# Edits to an antibody Fv against a Vibrio helix-turn-helix protein

The target was a helix-turn-helix domain-containing protein from Vibrio: MTQKSKIELRRELGLRIKKARVKSELTLSELALMVGINRITLGRIEDGASQVGAFTLLSIANVTNRPFLWLMFGSDIPEEHKIIEGFDSVEGD

The starting Fv, with heavy (HC) and light (LC) chains each numbered sequentially: VH: QVQLQQSGTELMRPGASVKISCKAFGYTFTNYSINWMKQRPGQGLDWIGYIFPFNGIKTNNRKFKGKATLTVDRSSSTAYMELSSLTSEDSAVYYCARMPPSNPRDAYWGQGTLVTVSA VL: DIVLTQSPTYLAVSLGQRATISCRASESVSYQGLNKFHWYQQKPGQPPKLLIYRASNLQSGIPARFSGSGSRTDFTLTINPVETDDVATYYCQQDLNLLVTFGSGTKLEIK

All structures and binding outcomes described here were computed, not measured.

## Round 1: HC F52Q/LC L98N

HC F52, in CDR-H2, lay against target N62 and V63, and LC L98, in CDR-L3, against target E30, L33 and M34. With both replaced by amides, predicted affinity fell sharply, and the starting design remained the reference. The variant could not be placed reliably. Lost hydrophobic packing was a plausible cause, but the two edits could not be separated.

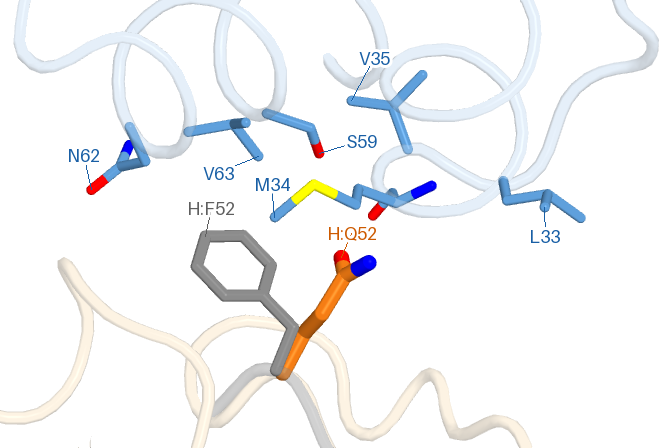
HC F52Q overlaid on the earlier pose near target M34, N62 and V63, with the old side chain gray, the new one orange and target residues blue. Throughout, dashed lines are the polar contacts of just the one model drawn; some don't hold up in repeat predictions, and the text doesn't count them.

## Round 2: HC N103Q

HC N103, in CDR-H3, had no persistent target contact. Lengthening it left predicted affinity essentially unchanged, and the edit was not kept. The glutamine grazed target N65. New packing by HC P101 and S102 may have offset losses that included the salt bridge from HC R105 to target E25.

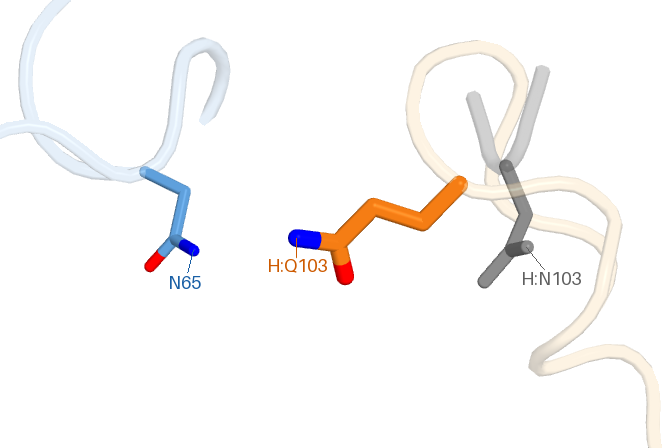
HC N103Q beside target N65.

## Round 3: LC Y31E

LC Y31, in CDR-L1, rested on target T27. The glutamate variant was predicted to bind more tightly and became the reference. It still rested on T27, so the contacts did not explain the gain, although an acid may suit the neighborhood of target R21.

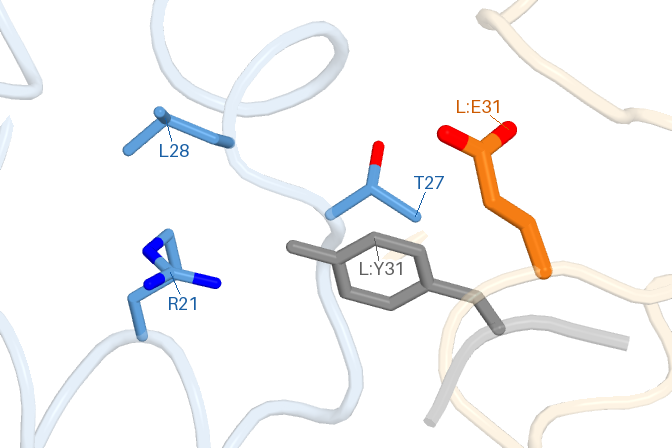
LC Y31E with target R21, T27 and L28.

## Round 4: HC Y32N/LC N97V

HC Y32, in CDR-H1, brushed target N65, while the backbone of LC N97, in CDR-L3, hydrogen-bonded to target E30. The calculation disfavored the pair, which was dropped. HC N32 made no lasting contact, and LC V97 only skimmed target S29, E30 and L33. Losing the backbone bond may have outweighed a new one between HC T30 and target N62, though either edit could have been responsible.

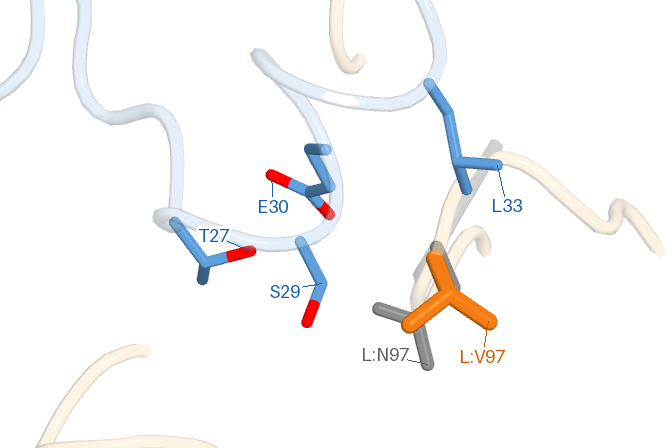
LC N97V with target T27, S29, E30 and L33.

## Round 5: HC N55F/LC L96Y

HC N55, in CDR-H2, hydrogen-bonded to the backbone of target M34 and touched target F55. LC L96, in CDR-L3, scarcely reached target E30. The variant was predicted to bind much more weakly and was discarded. No dependable pose emerged. The bulky rings may have crowded the interface, and phenylalanine cannot supply the asparagine's hydrogen bond.

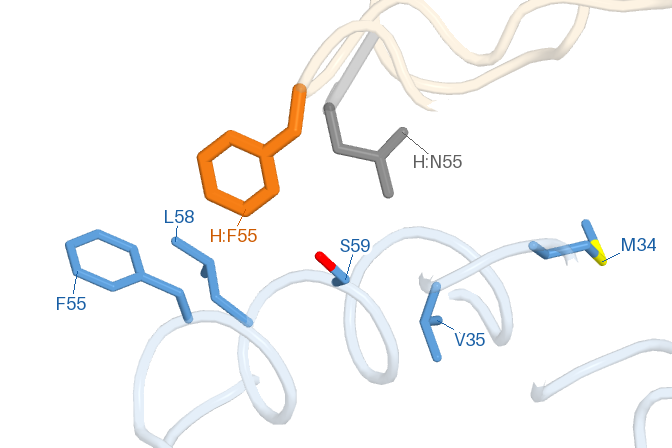
HC N55F near target M34, V35 and F55.

## Round 6: HC N31S/LC Q32E

HC N31, in CDR-H1, hydrogen-bonded to target N65, and LC Q32, in CDR-L1, lay against target T27. Predicted affinity rose, and both edits entered the reference. LC E32 kept the T27 contact while adding a salt bridge to target R21 and a hydrogen bond to the backbone of target L28. HC S31 lightly touched target N62, V63 and N65. The new charge pair was an attractive explanation, but this round did not isolate it.

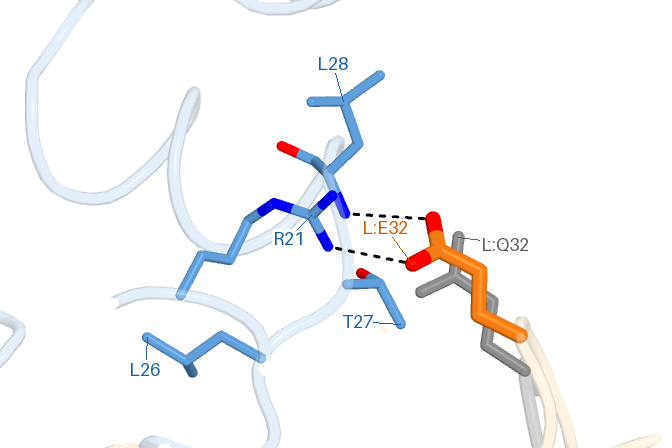
LC Q32E with target R21, L26, T27 and L28.

## Round 7: LC K36Y

LC K36, in CDR-L1, hydrogen-bonded to the backbone of target E25 and lay against target E30, forming a salt bridge. Tyrosine was strongly disfavored by the calculation, so the lysine stayed. The ring met target T27 instead, LC E32 lost its contacts with target T27 and L28, and HC I57 left target V35. A flexible cation probably suited this acidic patch and helped position the rest of the binder.

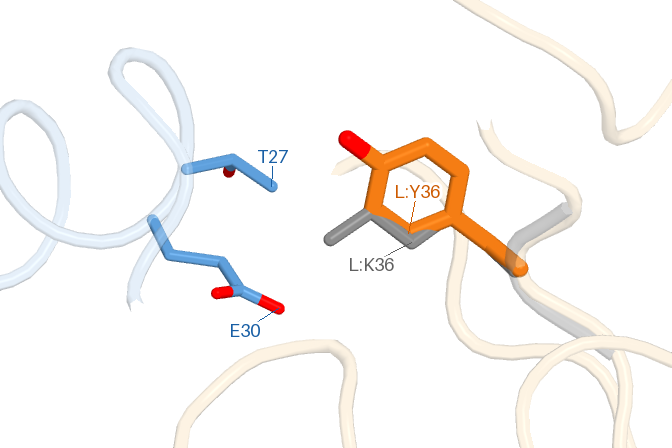
LC K36Y near target T27 and E30, with the earlier binder superposed on the new pose.

## Round 8: HC F54Y

HC F54, in CDR-H2, sat against target F55, L58, S59 and N62. The tyrosine variant was predicted to bind about as tightly, and the reference stood. The new ring retained all of these contacts except target F55, suggesting that this helical surface accepted either aromatic and gained little from a hydroxyl.

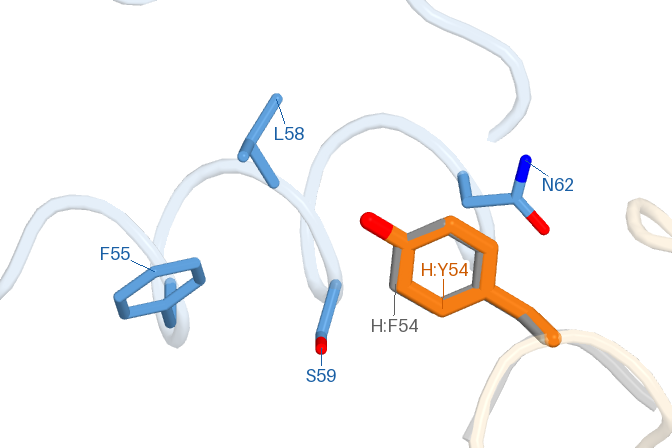
HC F54Y with target F55, L58, S59 and N62.

## Round 9: HC Y50G/F52V

Within CDR-H2, HC Y50 had no stable target contact, whereas HC F52 now touched target M34, N62 and V63. The calculation favored the two smaller residues, and both were carried forward. HC V52 touched only target M34, HC G50 made no lasting contact, and HC Y32 settled against target N65. Reduced bulk may have let the loops seat better while position 52 stayed hydrophobic, but neither edit could be credited alone.

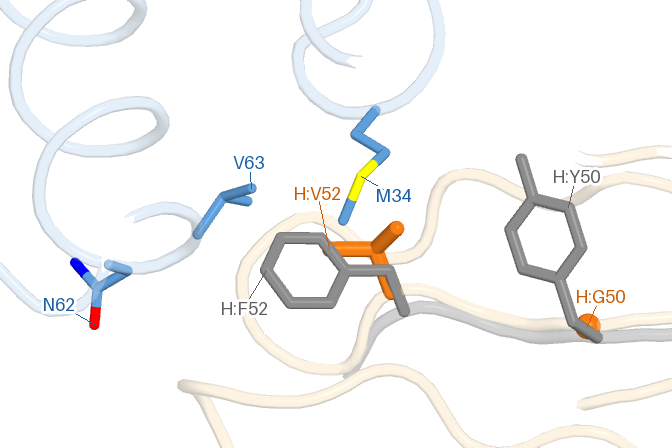
HC Y50G/F52V with target M34, N62 and V63.

## Round 10: HC F29S

HC F29, in CDR-H1, did not consistently touch the target. Predicted affinity fell with serine, and the reference was retained. HC S29 reached target N65, but HC Y32 lost that contact, and HC F54 and N55 both left target F55. Phenylalanine at this position commonly supports the loop from within, so its removal may have disturbed neighboring residues.

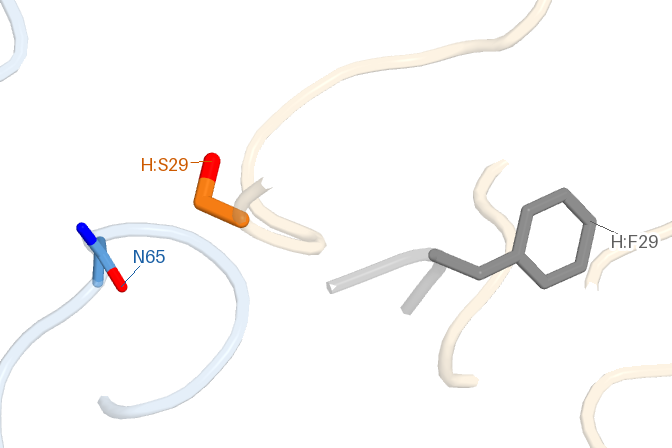
HC F29S near target N65, with the earlier binder superposed on the new pose.

## Round 11: LC E32G

LC E32 paired with target R21, touched target T27 and hydrogen-bonded to the backbone of target L28. The glycine variant was predicted to bind more weakly and was set aside. All of those interactions disappeared, as did the contacts of HC P104 and R105 with target E25. This single edit supported a contribution from the glutamate, although glycine may also have loosened the loop.

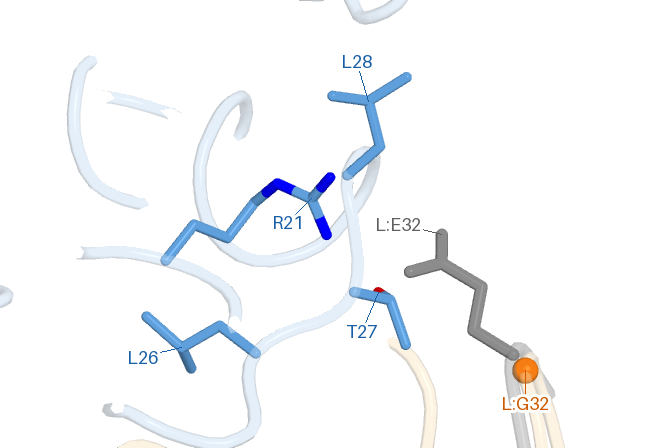
LC E32G with target R21, L26, T27 and L28.

## Round 12: HC P100N

HC P100, in CDR-H3, made no sustained target contact. Asparagine was disfavored by the calculation and not adopted. It grazed target M34, and HC P101 and S102 gained contacts, but HC P104 and R105 released target E25. The rigid proline may have held the loop in a shape that presented those residues to the acid.

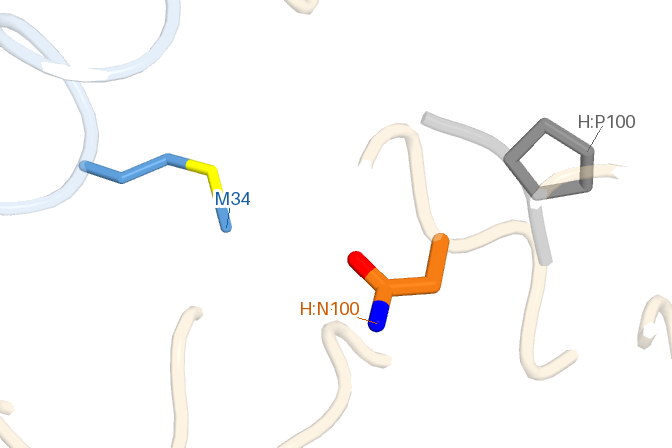
HC P100N beside target M34.

## Round 13: LC E31Y

LC E31 lay against target T27, and this edit restored the starting tyrosine. Predicted affinity fell, so glutamate remained. The tyrosine also touched T27, but neighboring LC E32 lost both its T27 contact and its salt bridge to target R21. Together with round 3, this suggested that position 31 acted through charge or its influence on the loop more than through direct packing.

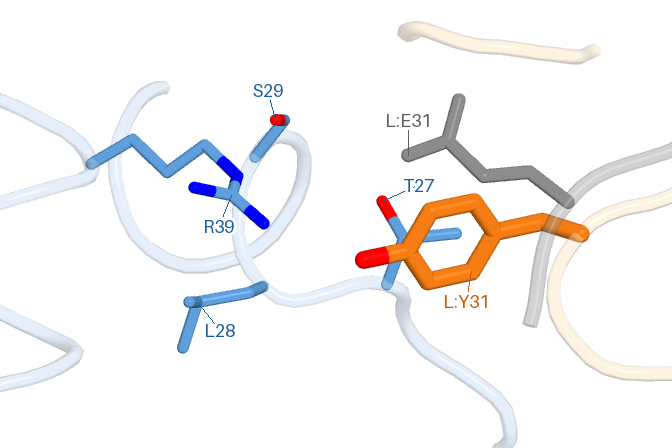
LC E31Y with target T27, L28, S29 and R39.

## Round 14: LC R54Y/N97S

LC R54, in CDR-L2, lay against target E25 in a salt bridge, and the LC N97 backbone hydrogen-bonded to target E30. A large fall in predicted affinity followed, and neither edit was kept. LC S97 preserved the backbone bond, while LC Y54 touched E25 and hydrogen-bonded to it. Exchanging a charge pair for a neutral bond was the likelier cause, though a cost from serine could not be excluded.

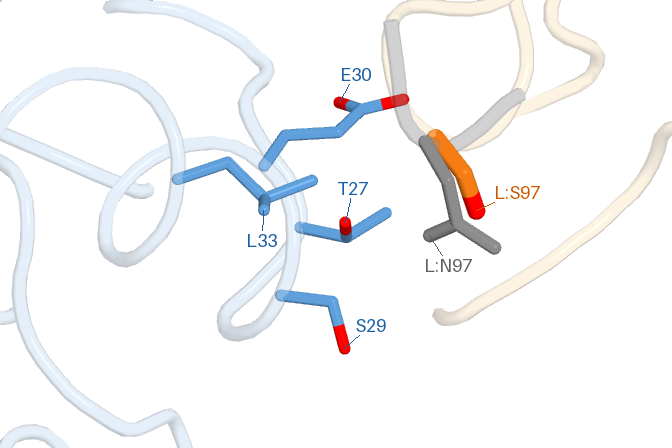
LC N97S with target T27, S29, E30 and L33.

## Round 15: HC N55K

HC N55 still bonded to the backbone of target M34 and touched target F55. With lysine, the Fv was predicted to bind more weakly, leaving the reference in place. The lysine kept the contact with target F55 but bonded to the backbone of target V35 instead. A short, neutral amide probably fitted this site better, a reading also compatible with round 5.

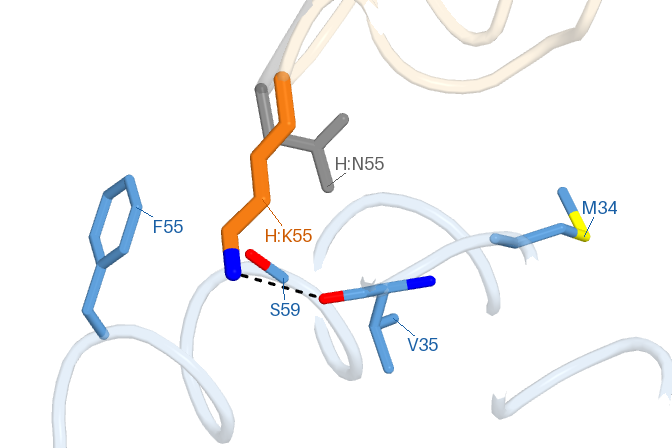
HC N55K with target M34, V35, F55 and S59.

## Round 16: HC F29S/N103Q

Neither HC F29 nor HC N103 had a steady partner on the target. The calculation disfavored the combination, and it was dropped. The new side chains also lacked stable contacts, while HC F54 withdrew from target F55 and L58. Because F29S alone had been disfavored and N103Q had been neutral in the starting design, the serine was the more probable cause.

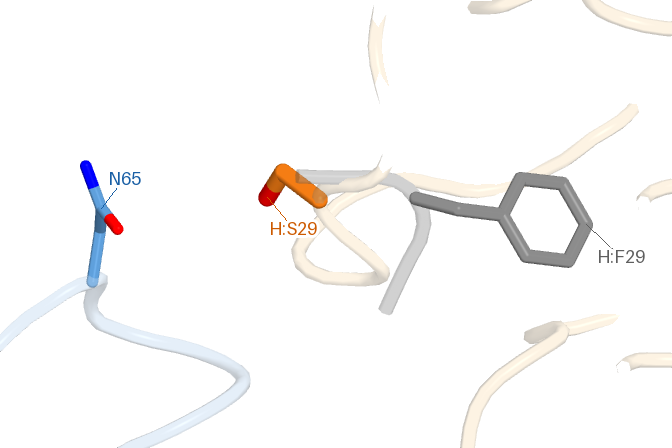
HC F29S beside target N65.

## Round 17: HC N103Q/D106G

HC N103 and D106, both in CDR-H3, lacked persistent target contacts. Predicted affinity was about the same, and the reference did not change. HC Q103 brushed target S24, T64 and N65, and HC G106 found no stable partner. A hydrogen bond from HC S31 to the backbone of target N62 may have helped balance the loss of the HC R105 salt bridge and of HC Y32 packing.

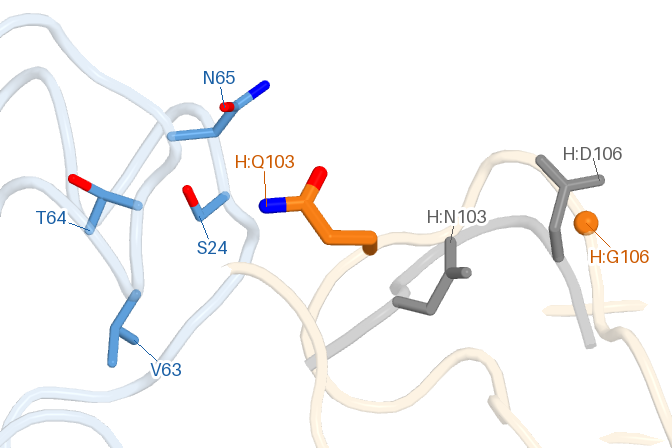
HC N103Q/D106G with target S24, V63, T64 and N65.

## Combined edits: HC N31S/Y50G/F52V and LC Y31E/Q32E

The best design overall was the reference established in round 9: VH: QVQLQQSGTELMRPGASVKISCKAFGYTFTSYSINWMKQRPGQGLDWIGGIVPFNGIKTNNRKFKGKATLTVDRSSSTAYMELSSLTSEDSAVYYCARMPPSNPRDAYWGQGTLVTVSA VL: DIVLTQSPTYLAVSLGQRATISCRASESVSEEGLNKFHWYQQKPGQPPKLLIYRASNLQSGIPARFSGSGSRTDFTLTINPVETDDVATYYCQQDLNLLVTFGSGTKLEIK

It was predicted to bind far more tightly than the starting Fv, with moderate confidence in the modelled interface.

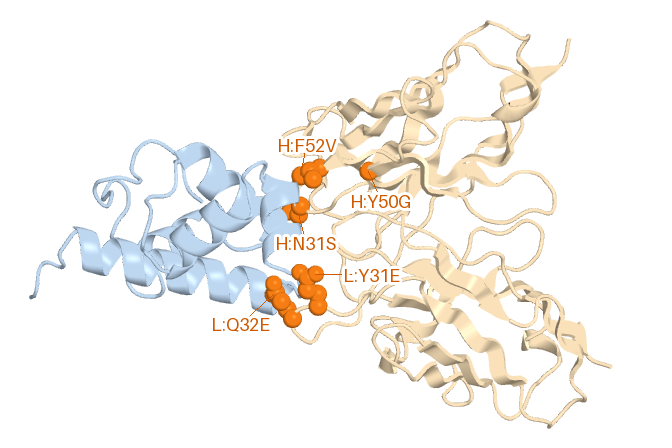
The final complex, with the target pale blue, the binder pale orange and side chains that differ from the start as orange spheres.

The predictions favored a light chain with charges complementary to the target's. LC K36 and R54 supplied cations for target E30 and E25, while LC E32 paired with target R21, with glutamate also preferred over tyrosine at LC 31. LC D95 remained close to the like-charged target E30 and was never varied.

Packing was carried by an aromatic at HC 54 against target L58, S59 and N62, and by aliphatic HC V52, HC I57 and LC L98 around target L33 to V35. The favored design also retained a short amide at HC 55, bonded to the target M34 backbone, and the backbone bond from LC 97 to target E30. Smaller residues at HC 50 and 52 were favored as a pair.

The calculations argued against replacing HC F29 or P100, which probably shaped their loops without steady target contacts. The largest predicted losses came from tyrosine at LC 36 and from paired edits that removed the LC R54 charge, made HC 52 and LC 98 polar, or placed aromatic rings at HC 55 and LC 96.